# Mutating a nanobody against a lipid transfer protein

The target was a phosphatidylglycerol/phosphatidylinositol transfer protein from Mortierellaceae.

Target sequence: MKFITAVAAFVLAAVANAQTQPTFTNCATGATDLVINSFSLSPYPLCIGQNVCATGNGQLSAPVTAGAKLNIVGKYLNRIVYTDAHDLCTLLGNQGHPCPVPVTLTSITACVLVKTTAPAGIPVQLQISATNGNGHVLFCQSANGVLAQNC

Starting nanobody, numbered sequentially rather than by an antibody scheme: QVQLQESGGGLVQAGGSLRLSCAASGRTDELFAVGWFRQAPGKEREFVATINLLFPGTYYTDSVKGRFTISRDNAKNTVYLQMNSLKPDDTAVYYCAAPEEPPDDFEDEESYDYWGQGTQVTVSS

The two are predicted to dock like this:
Amino acid sequence: MKFITAVAAFVLAAVANAQTQPTFTNCATGATDLVINSFSLSPYPLCIGQNVCATGNGQLSAPVTAGAKLNIVGKYLNRIVYTDAHDLCTLLGNQGHPCPVPVTLTSITACVLVKTTAPAGIPVQLQISATNGNGHVLFCQSANGVLAQNC
Amino acid sequence: QVQLQESGGGLVQAGGSLRLSCAASGRTDELFAVGWFRQAPGKEREFVATINLLFPGTYYTDSVKGRFTISRDNAKNTVYLQMNSLKPDDTAVYYCAAPEEPPDDFEDEESYDYWGQGTQVTVSS
């Protein structure tokens, strides 16, 4: 039995939940105050009408300050089918990190409700972005094939 | 950017039927949903029914379930409210409405940005 076959079987089983995660990529067109190394959603698939938490790991070059905003846009076949907006400092404060968030923090989590108007069972292109309180782009992350379901 | 025009209101006896129409014009290719609301004299405006124009989905307030049916023309510019088994309590001005962006709640009138002028429905006993 070749080693590669046994390792592939165990890796697929061990990473099955991670492999169902949508792949997020940077969508910012310039400098950002947060450089993200990894970005994930929990739970996934999304449950309509329940909370989802997004975790970004990376490095800040400026503190996250009051007035920071989080925006969520979902598209299907180039049509906007979902929007949401939040005060980011409120969300971060709820996670124990009130603004100003220092540049030393490397893992940032924000939790939001998946609104009841979210479409079920279709692959949505999801864009999650934020502006910092200083007016700079904080981050932009985009993924294709994001699924929501009735749970 | 979107204009809505209701028609089909009138006087009808209890137990009768009426079909309302909501014609949309302007930038209708971006409509997410069309809903019907009604306001009886001296009352707050209340949700009646909404149809999602992008995905399967119809939503009704409990008092009209089984009696009212919301539907659309295949041309996608007109939404209908078929009202059967009408009761005097259905007497109101009926408005159609549409959101600019995907709404937070289909039943919440504050999620709707474009409104028609209204059409009177009167159900006599």

All structures and outcomes here were computed, and none was tested in the laboratory.

## Trial 1. Binder position 54

Leucine 54 to phenylalanine was predicted to bind more weakly than the incumbent, the best design so far, which at this point was the starting nanobody. Leu54, in the binder's CDR2 loop, had rested against Arg79 on a target strand. With phenylalanine there, the complex had no reliable modelled arrangement, so the new contacts could not be read. A broad, rigid ring may have suited this spot less well than a smaller aliphatic side chain. Leucine stayed.

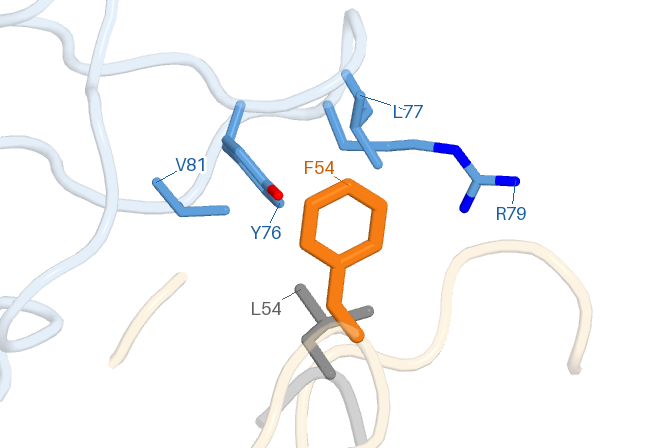
Leucine 54 to phenylalanine near target Tyr76, Leu77, Arg79 and Val81, with the old side chain in gray, the new one in orange and target residues in blue. Throughout, dashed lines are the polar contacts of just the one model drawn; the discussion ignores those that don't recur across predictions.

## Trial 2. Binder position 106

Phenylalanine 106 to tyrosine was expected to strengthen binding greatly. This CDR3 residue lay against Thr117, in a target loop, both before and after the mutation. Elsewhere, binder Leu54 gained a contact with target Val81.

Tyrosine keeps the aromatic ring and adds a hydroxyl, which may have been more comfortable beside a polar loop. No new hydrogen bond appeared, however, and the contacts did not explain so large a gain. The variant became the incumbent.

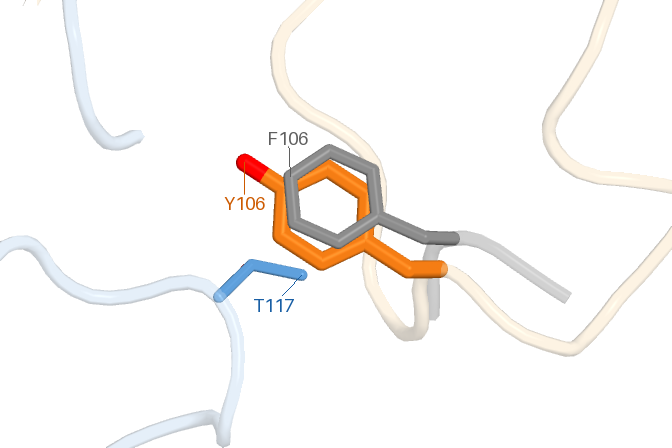
Phenylalanine 106 to tyrosine, shown with target Thr117.

## Trial 3. Binder positions 29, 54 and 55

Aspartate 29 to asparagine, leucine 54 to phenylalanine and phenylalanine 55 to tyrosine together seemed, in the prediction, to hurt binding badly. In CDR1, the backbone of Asp29 had formed a hydrogen bond with target Arg79, whereas Asn29 had no lasting contact. Phe54 kept leucine's contacts with target Arg79 and Val81 and also reached Tyr76 and Leu77. Tyr55, like the phenylalanine before it, lay against target Val81, Pro119 and Ile122.

Meanwhile, in CDR3, Pro102 lost contact with target Tyr82, and Asp104 stopped packing against target Lys115. Wider contact in one loop thus came with losses in the others. Phe54 was a suspect, given trial 1, but the mutations could not be separated here. None was kept.

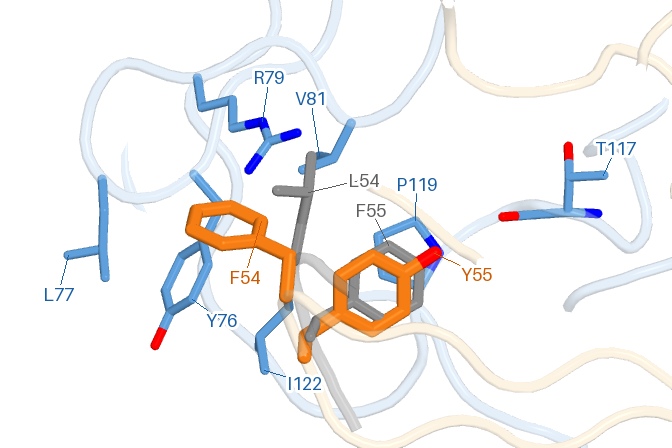
Leucine 54 to phenylalanine and phenylalanine 55 to tyrosine, with target residues including Tyr76, Leu77, Arg79, Val81, Pro119 and Ile122.

## Trial 4. Binder positions 55, 102 and 103

The variant assessed here combined phenylalanine 55 to tyrosine, proline 102 to alanine and proline 103 to aspartate, and its predicted binding was far weaker than the incumbent's. Pro102 had lain along the target strand formed by Ile80, Val81, Tyr82 and Thr83, while the backbone of Pro103 had hydrogen-bonded to target Thr117. The variant could not be placed with confidence.

Proline's ring restricts the backbone, so consecutive prolines stiffen a loop. Replacing both may have loosened CDR3, although the change at position 55 was not tested apart from them. The incumbent stood.

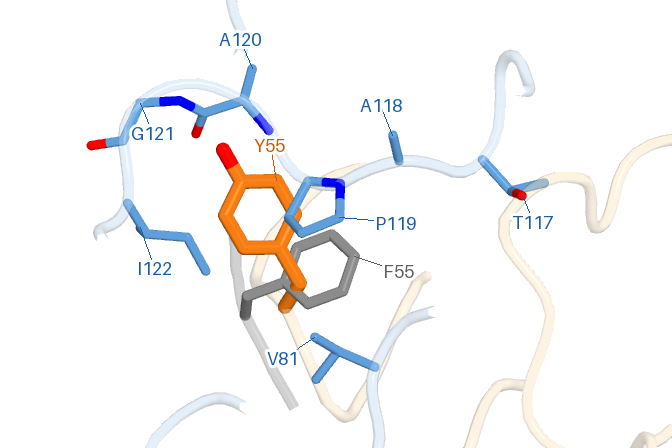
Phenylalanine 55 to tyrosine, overlaid on the incumbent's pose, near target Val81 and the stretch from Thr117 to Ile122.

## Trial 5. Binder positions 54, 55 and 103

With leucine 54 to arginine, phenylalanine 55 to leucine and proline 103 to asparagine, computed binding trailed far behind the incumbent's. Leu54 and Phe55 had covered a largely nonpolar target surface around Val81, and no dependable binding geometry emerged for their replacements. Arginine would have brought a positive charge near target Arg79, and asparagine would have relaxed CDR3. Either could have contributed, as could the change at 55. The variant was discarded.

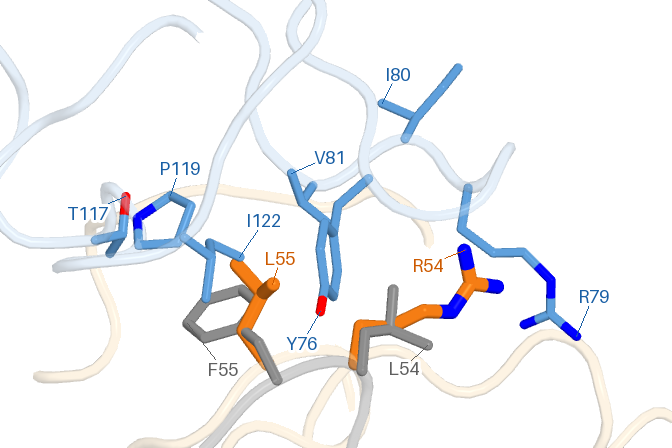
Leucine 54 to arginine and phenylalanine 55 to leucine, superimposed on the incumbent's pose, with target residues including Arg79, Val81, Pro119 and Ile122.

## Trial 6. Binder positions 52, 99 and 102

Asparagine 52 to tyrosine, proline 99 to lysine and proline 102 to alanine gave much weaker predicted binding than the incumbent, with no well-defined complex. Neither Asn52 in CDR2 nor Pro99 in CDR3 had touched the target consistently, so only the mutation at 102 altered an established contact. That made it a natural suspect, but residues away from the interface can also change a loop's shape. Nothing was carried forward.

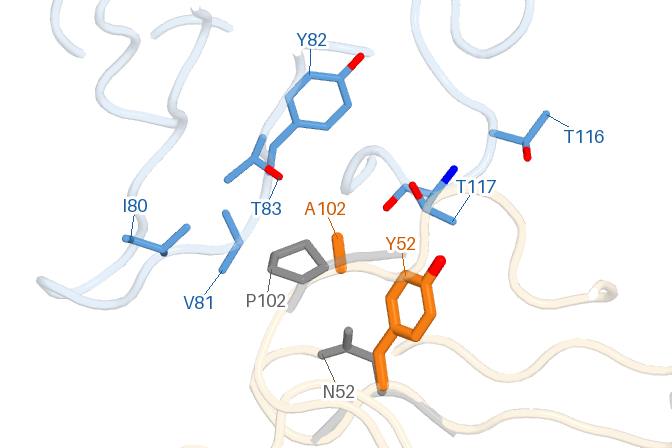
Asparagine 52 to tyrosine and proline 102 to alanine, overlaid on the incumbent's pose, with target Ile80 to Thr83, Thr116 and Thr117.

## Trial 7. Binder position 102

Proline 102 to tyrosine was expected to weaken binding sharply. Proline's compact ring had fitted against the target strand from Ile80 to Thr83, while the tyrosine variant found no convincing placement. This single mutation showed that position 102 was sensitive in its own right. Added bulk, lost backbone restraint or both could have been responsible, and proline was retained.

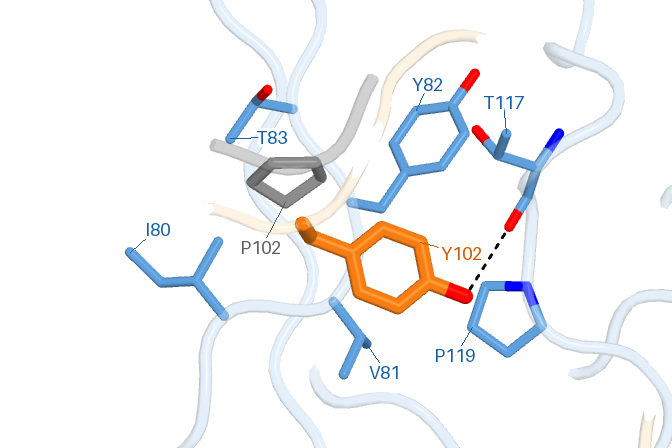
Proline 102 to tyrosine, with target Ile80 to Thr83, Thr117 and Pro119.

## Trial 8. Binder position 102

Proline 102 to threonine appeared, as modelled, to do binding considerable harm. Threonine still lay against target Ile80, Val81 and Tyr82, and it hydrogen-bonded to both the backbone and the side chain of Thr83. Binder Pro103 also gained packing against target Thr117.

The contacts alone would have suggested an improvement. A hydrogen bond at an interface, however, replaces bonds to water and may yield little net benefit. Since both a small and a large replacement fared poorly, the likelier inference was that proline's shape and rigidity mattered. Pro102 stayed.

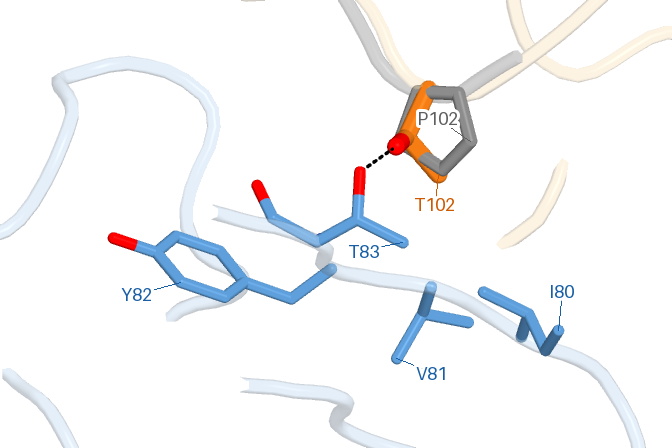
Proline 102 to threonine beside target Ile80, Val81, Tyr82 and Thr83.

## Trial 9. Binder positions 54, 104 and 106

This variant carried leucine 54 to glutamine, aspartate 104 to tyrosine and tyrosine 106 to isoleucine, and its computed binding was much weaker than the incumbent's. Asp104 had formed a salt bridge with target Lys115, though it also sat near the like charge of target Asp84. Tyrosine removed the charge behind both the attraction and the repulsion.

Glutamine made position 54 polar beside target Val81, and isoleucine took away the ring that had met target Thr117. The variant's position on the target was uncertain, and no single mutation could be blamed. All were dropped.

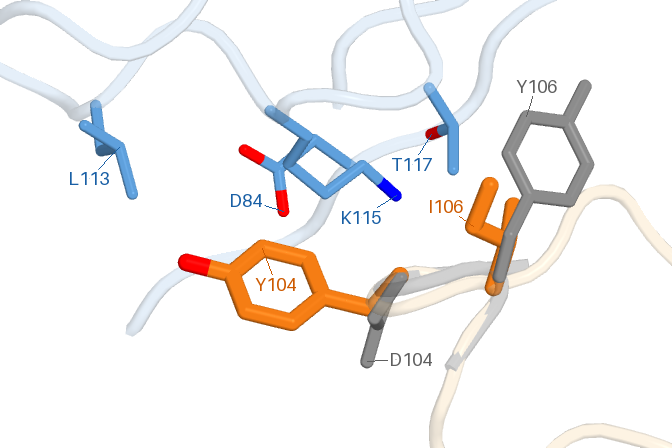
Aspartate 104 to tyrosine and tyrosine 106 to isoleucine, overlaid on the incumbent's pose, with target Asp84, Leu113, Lys115 and Thr117.

## Trial 10. Binder position 103

Predicted binding by the proline 103 to histidine variant fell far short of the incumbent's, and no trustworthy complex resulted. Pro103 had bonded to target Thr117 through its backbone, which histidine could in principle also have done. The loss therefore suggested that proline helped hold that backbone in position, an interpretation consistent with the aspartate and asparagine variants. The incumbent was unchanged.

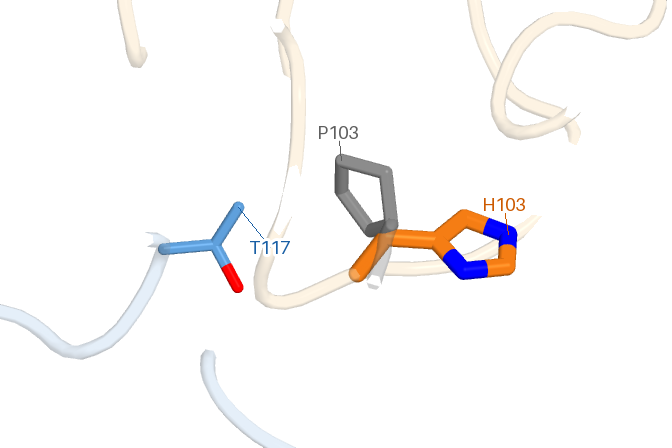
Proline 103 to histidine, superimposed on the incumbent's pose, with target Thr117.

## Trial 11. Binder positions 55, 105 and 106

Phenylalanine 55 to tyrosine, aspartate 105 to glutamate and tyrosine 106 to lysine were together predicted to bind far more weakly than the incumbent. Asp105 had only grazed target Thr116 and Thr117, and glutamate preserved its charge. Lysine was the most drastic change, substituting a flexible, charged chain for the ring against Thr117. It was a plausible cause, but the mutations were not isolated and the modelled complex was too uncertain to read. The variant was set aside.

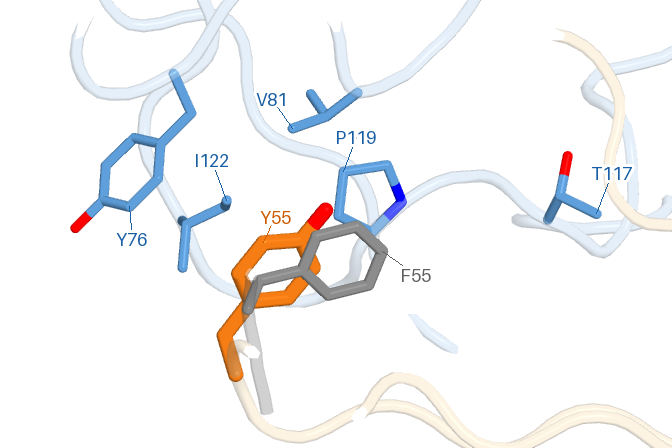
Phenylalanine 55 to tyrosine, with target Tyr76, Val81, Thr117, Pro119 and Ile122.

## Trial 12. Binder position 106

Tyrosine 106 to serine was expected to weaken binding severely. Tyrosine had lain against target Thr117, and the serine variant had no settled binding geometry. Serine offers a hydroxyl without the ring or its reach, so a hydroxyl alone was evidently insufficient. Together with trial 2, this suggested that the position favored an aromatic ring, preferably tyrosine's. Tyr106 remained.

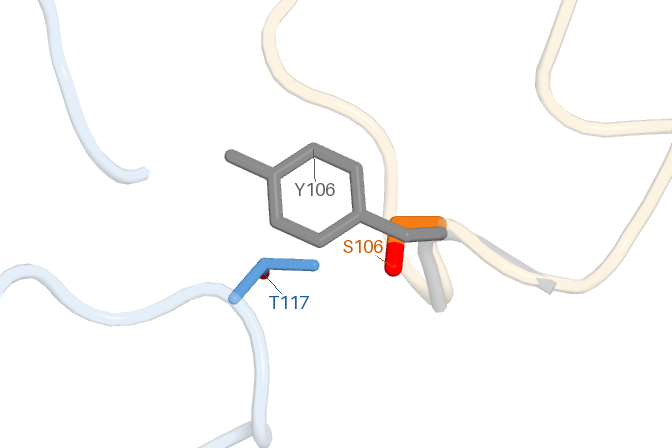
Tyrosine 106 to serine, overlaid on the incumbent's pose, with target Thr117.

## Trial 13. Binder positions 54, 55 and 99

Leucine 54 to isoleucine, phenylalanine 55 to tyrosine and proline 99 to methionine seemed, in the prediction, to help binding greatly. Ile54 preserved the contacts with target Arg79 and Val81. Tyr55 kept those with target Val81, Pro119 and Ile122 and added Tyr76. Met99, like proline, made no consistent contact. Elsewhere, the backbone of binder Leu31 gained a hydrogen bond to target Arg79, while Asp104 lost its packing against target Lys115 but retained the salt bridge.

Isoleucine may have fitted the strand better, or methionine may have adjusted CDR3 indirectly. Tyr55 had already appeared in three poorly performing combinations, so those results had not meant that it was intolerable. No mutation could be credited alone, and all three entered the new incumbent.

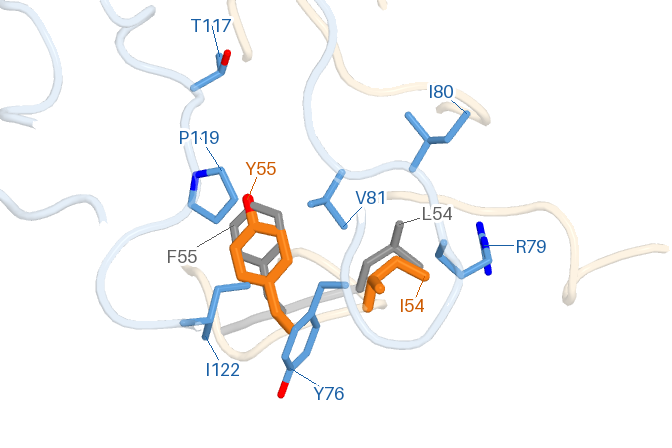
Leucine 54 to isoleucine and phenylalanine 55 to tyrosine, with target residues including Tyr76, Arg79, Val81, Pro119 and Ile122.

## Trial 14. Binder positions 30, 55 and 104

The variant examined here had glutamate 30 to glutamine, tyrosine 55 to arginine and aspartate 104 to histidine, and its predicted binding was far below the incumbent's. Position 30 only brushed target Arg79 with either side chain. Arg55 still met target Tyr76, Pro119 and Ile122 and gained a hydrogen bond to the backbone of Thr117, but lost Val81. His104 touched target Lys115 without a salt bridge, and binder Leu31 lost its bond to target Arg79.

The lost ion pair and the charge introduced on a nonpolar patch were both plausible costs. Each mutation also made the binder less negative near a site containing target Arg79 and Lys115. The incumbent was kept.

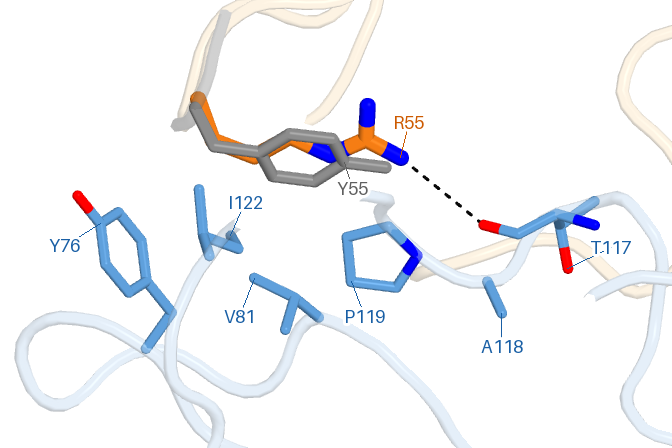
Tyrosine 55 to arginine, with target Tyr76, Val81, Thr117, Ala118, Pro119 and Ile122.

## Trial 15. Binder position 55

Computed binding by the tyrosine 55 to alanine variant resembled that of the incumbent. Alanine touched only target Pro119, giving up Tyr76, Val81 and Ile122, but neighboring binder Pro56 took up contact with Ile122. Asp104 regained packing against target Lys115 while coming close to target Asp84, and binder Leu31 lost its hydrogen bond to target Arg79.

These adjustments may have compensated for the missing ring. Despite its broad contact, Tyr55 appeared dispensable in this background, which made it an unlikely sole cause of the gain in trial 13. With no improvement, the incumbent stood.

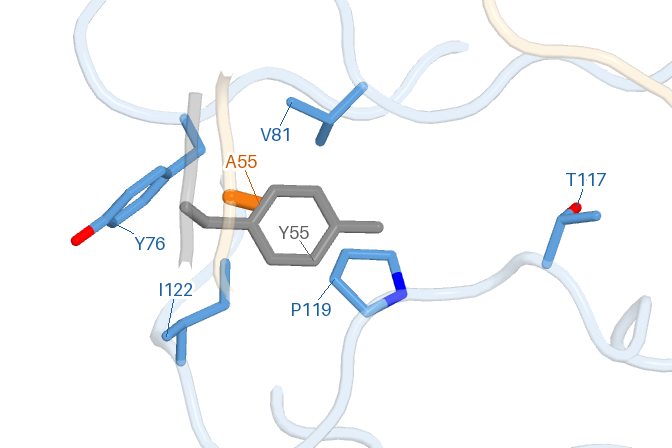
Tyrosine 55 to alanine, with target Tyr76, Val81, Thr117, Pro119 and Ile122.

## The final design

The best design came from trial 13. It combined leucine 54 to isoleucine, phenylalanine 55 to tyrosine, proline 99 to methionine and phenylalanine 106 to tyrosine. It was predicted to bind far more strongly than the starting nanobody, with a confidently modelled interface.

Final sequence: QVQLQESGGGLVQAGGSLRLSCAASGRTDELFAVGWFRQAPGKEREFVATINLIYPGTYYTDSVKGRFTISRDNAKNTVYLQMNSLKPDDTAVYYCAAMEEPPDDYEDEESYDYWGQGTQVTVSS

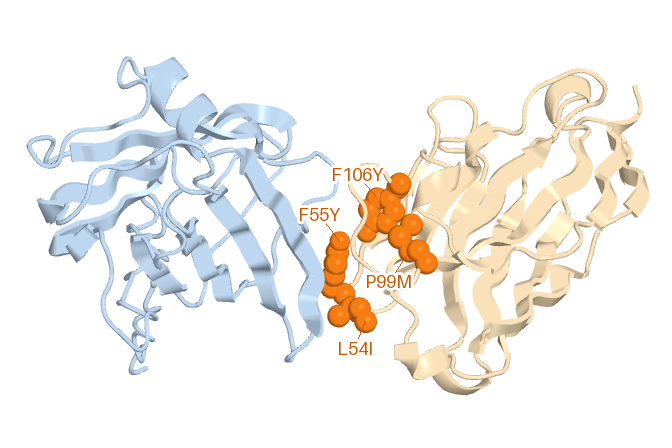
The whole final complex, with the target in pale blue, the binder in pale orange and side chains that differ from the start as orange spheres.

## What the predictions favored

The predictions favored a binder that joined the target's strand around Val81 to its loop around Thr117, with the clearest requirements in CDR3. Binder Pro102 lay along the strand, Pro103 presented its backbone to Thr117, and Tyr106 set an aromatic ring against that same residue. Asp104 supplied a negative charge for target Lys115, although its importance was never tested alone.

In the other loops, binder Phe32 touched target Val81 and the backbone of Leu31 bonded to target Arg79. Binder position 54 did best with a medium-sized aliphatic side chain, leucine or isoleucine, against those same target residues. Position 55 was more forgiving, accepting tyrosine or alanine about equally.

The predictions argued against replacing proline at binder position 102 or 103, removing the ring at 106, or putting phenylalanine at 54. Positive charges at 54, 55 or 106 also looked unfavorable, but were tried only in combinations. Extra contacts and hydrogen bonds were not enough to improve a design, and preserving the apparent shape of CDR3 seemed to matter more.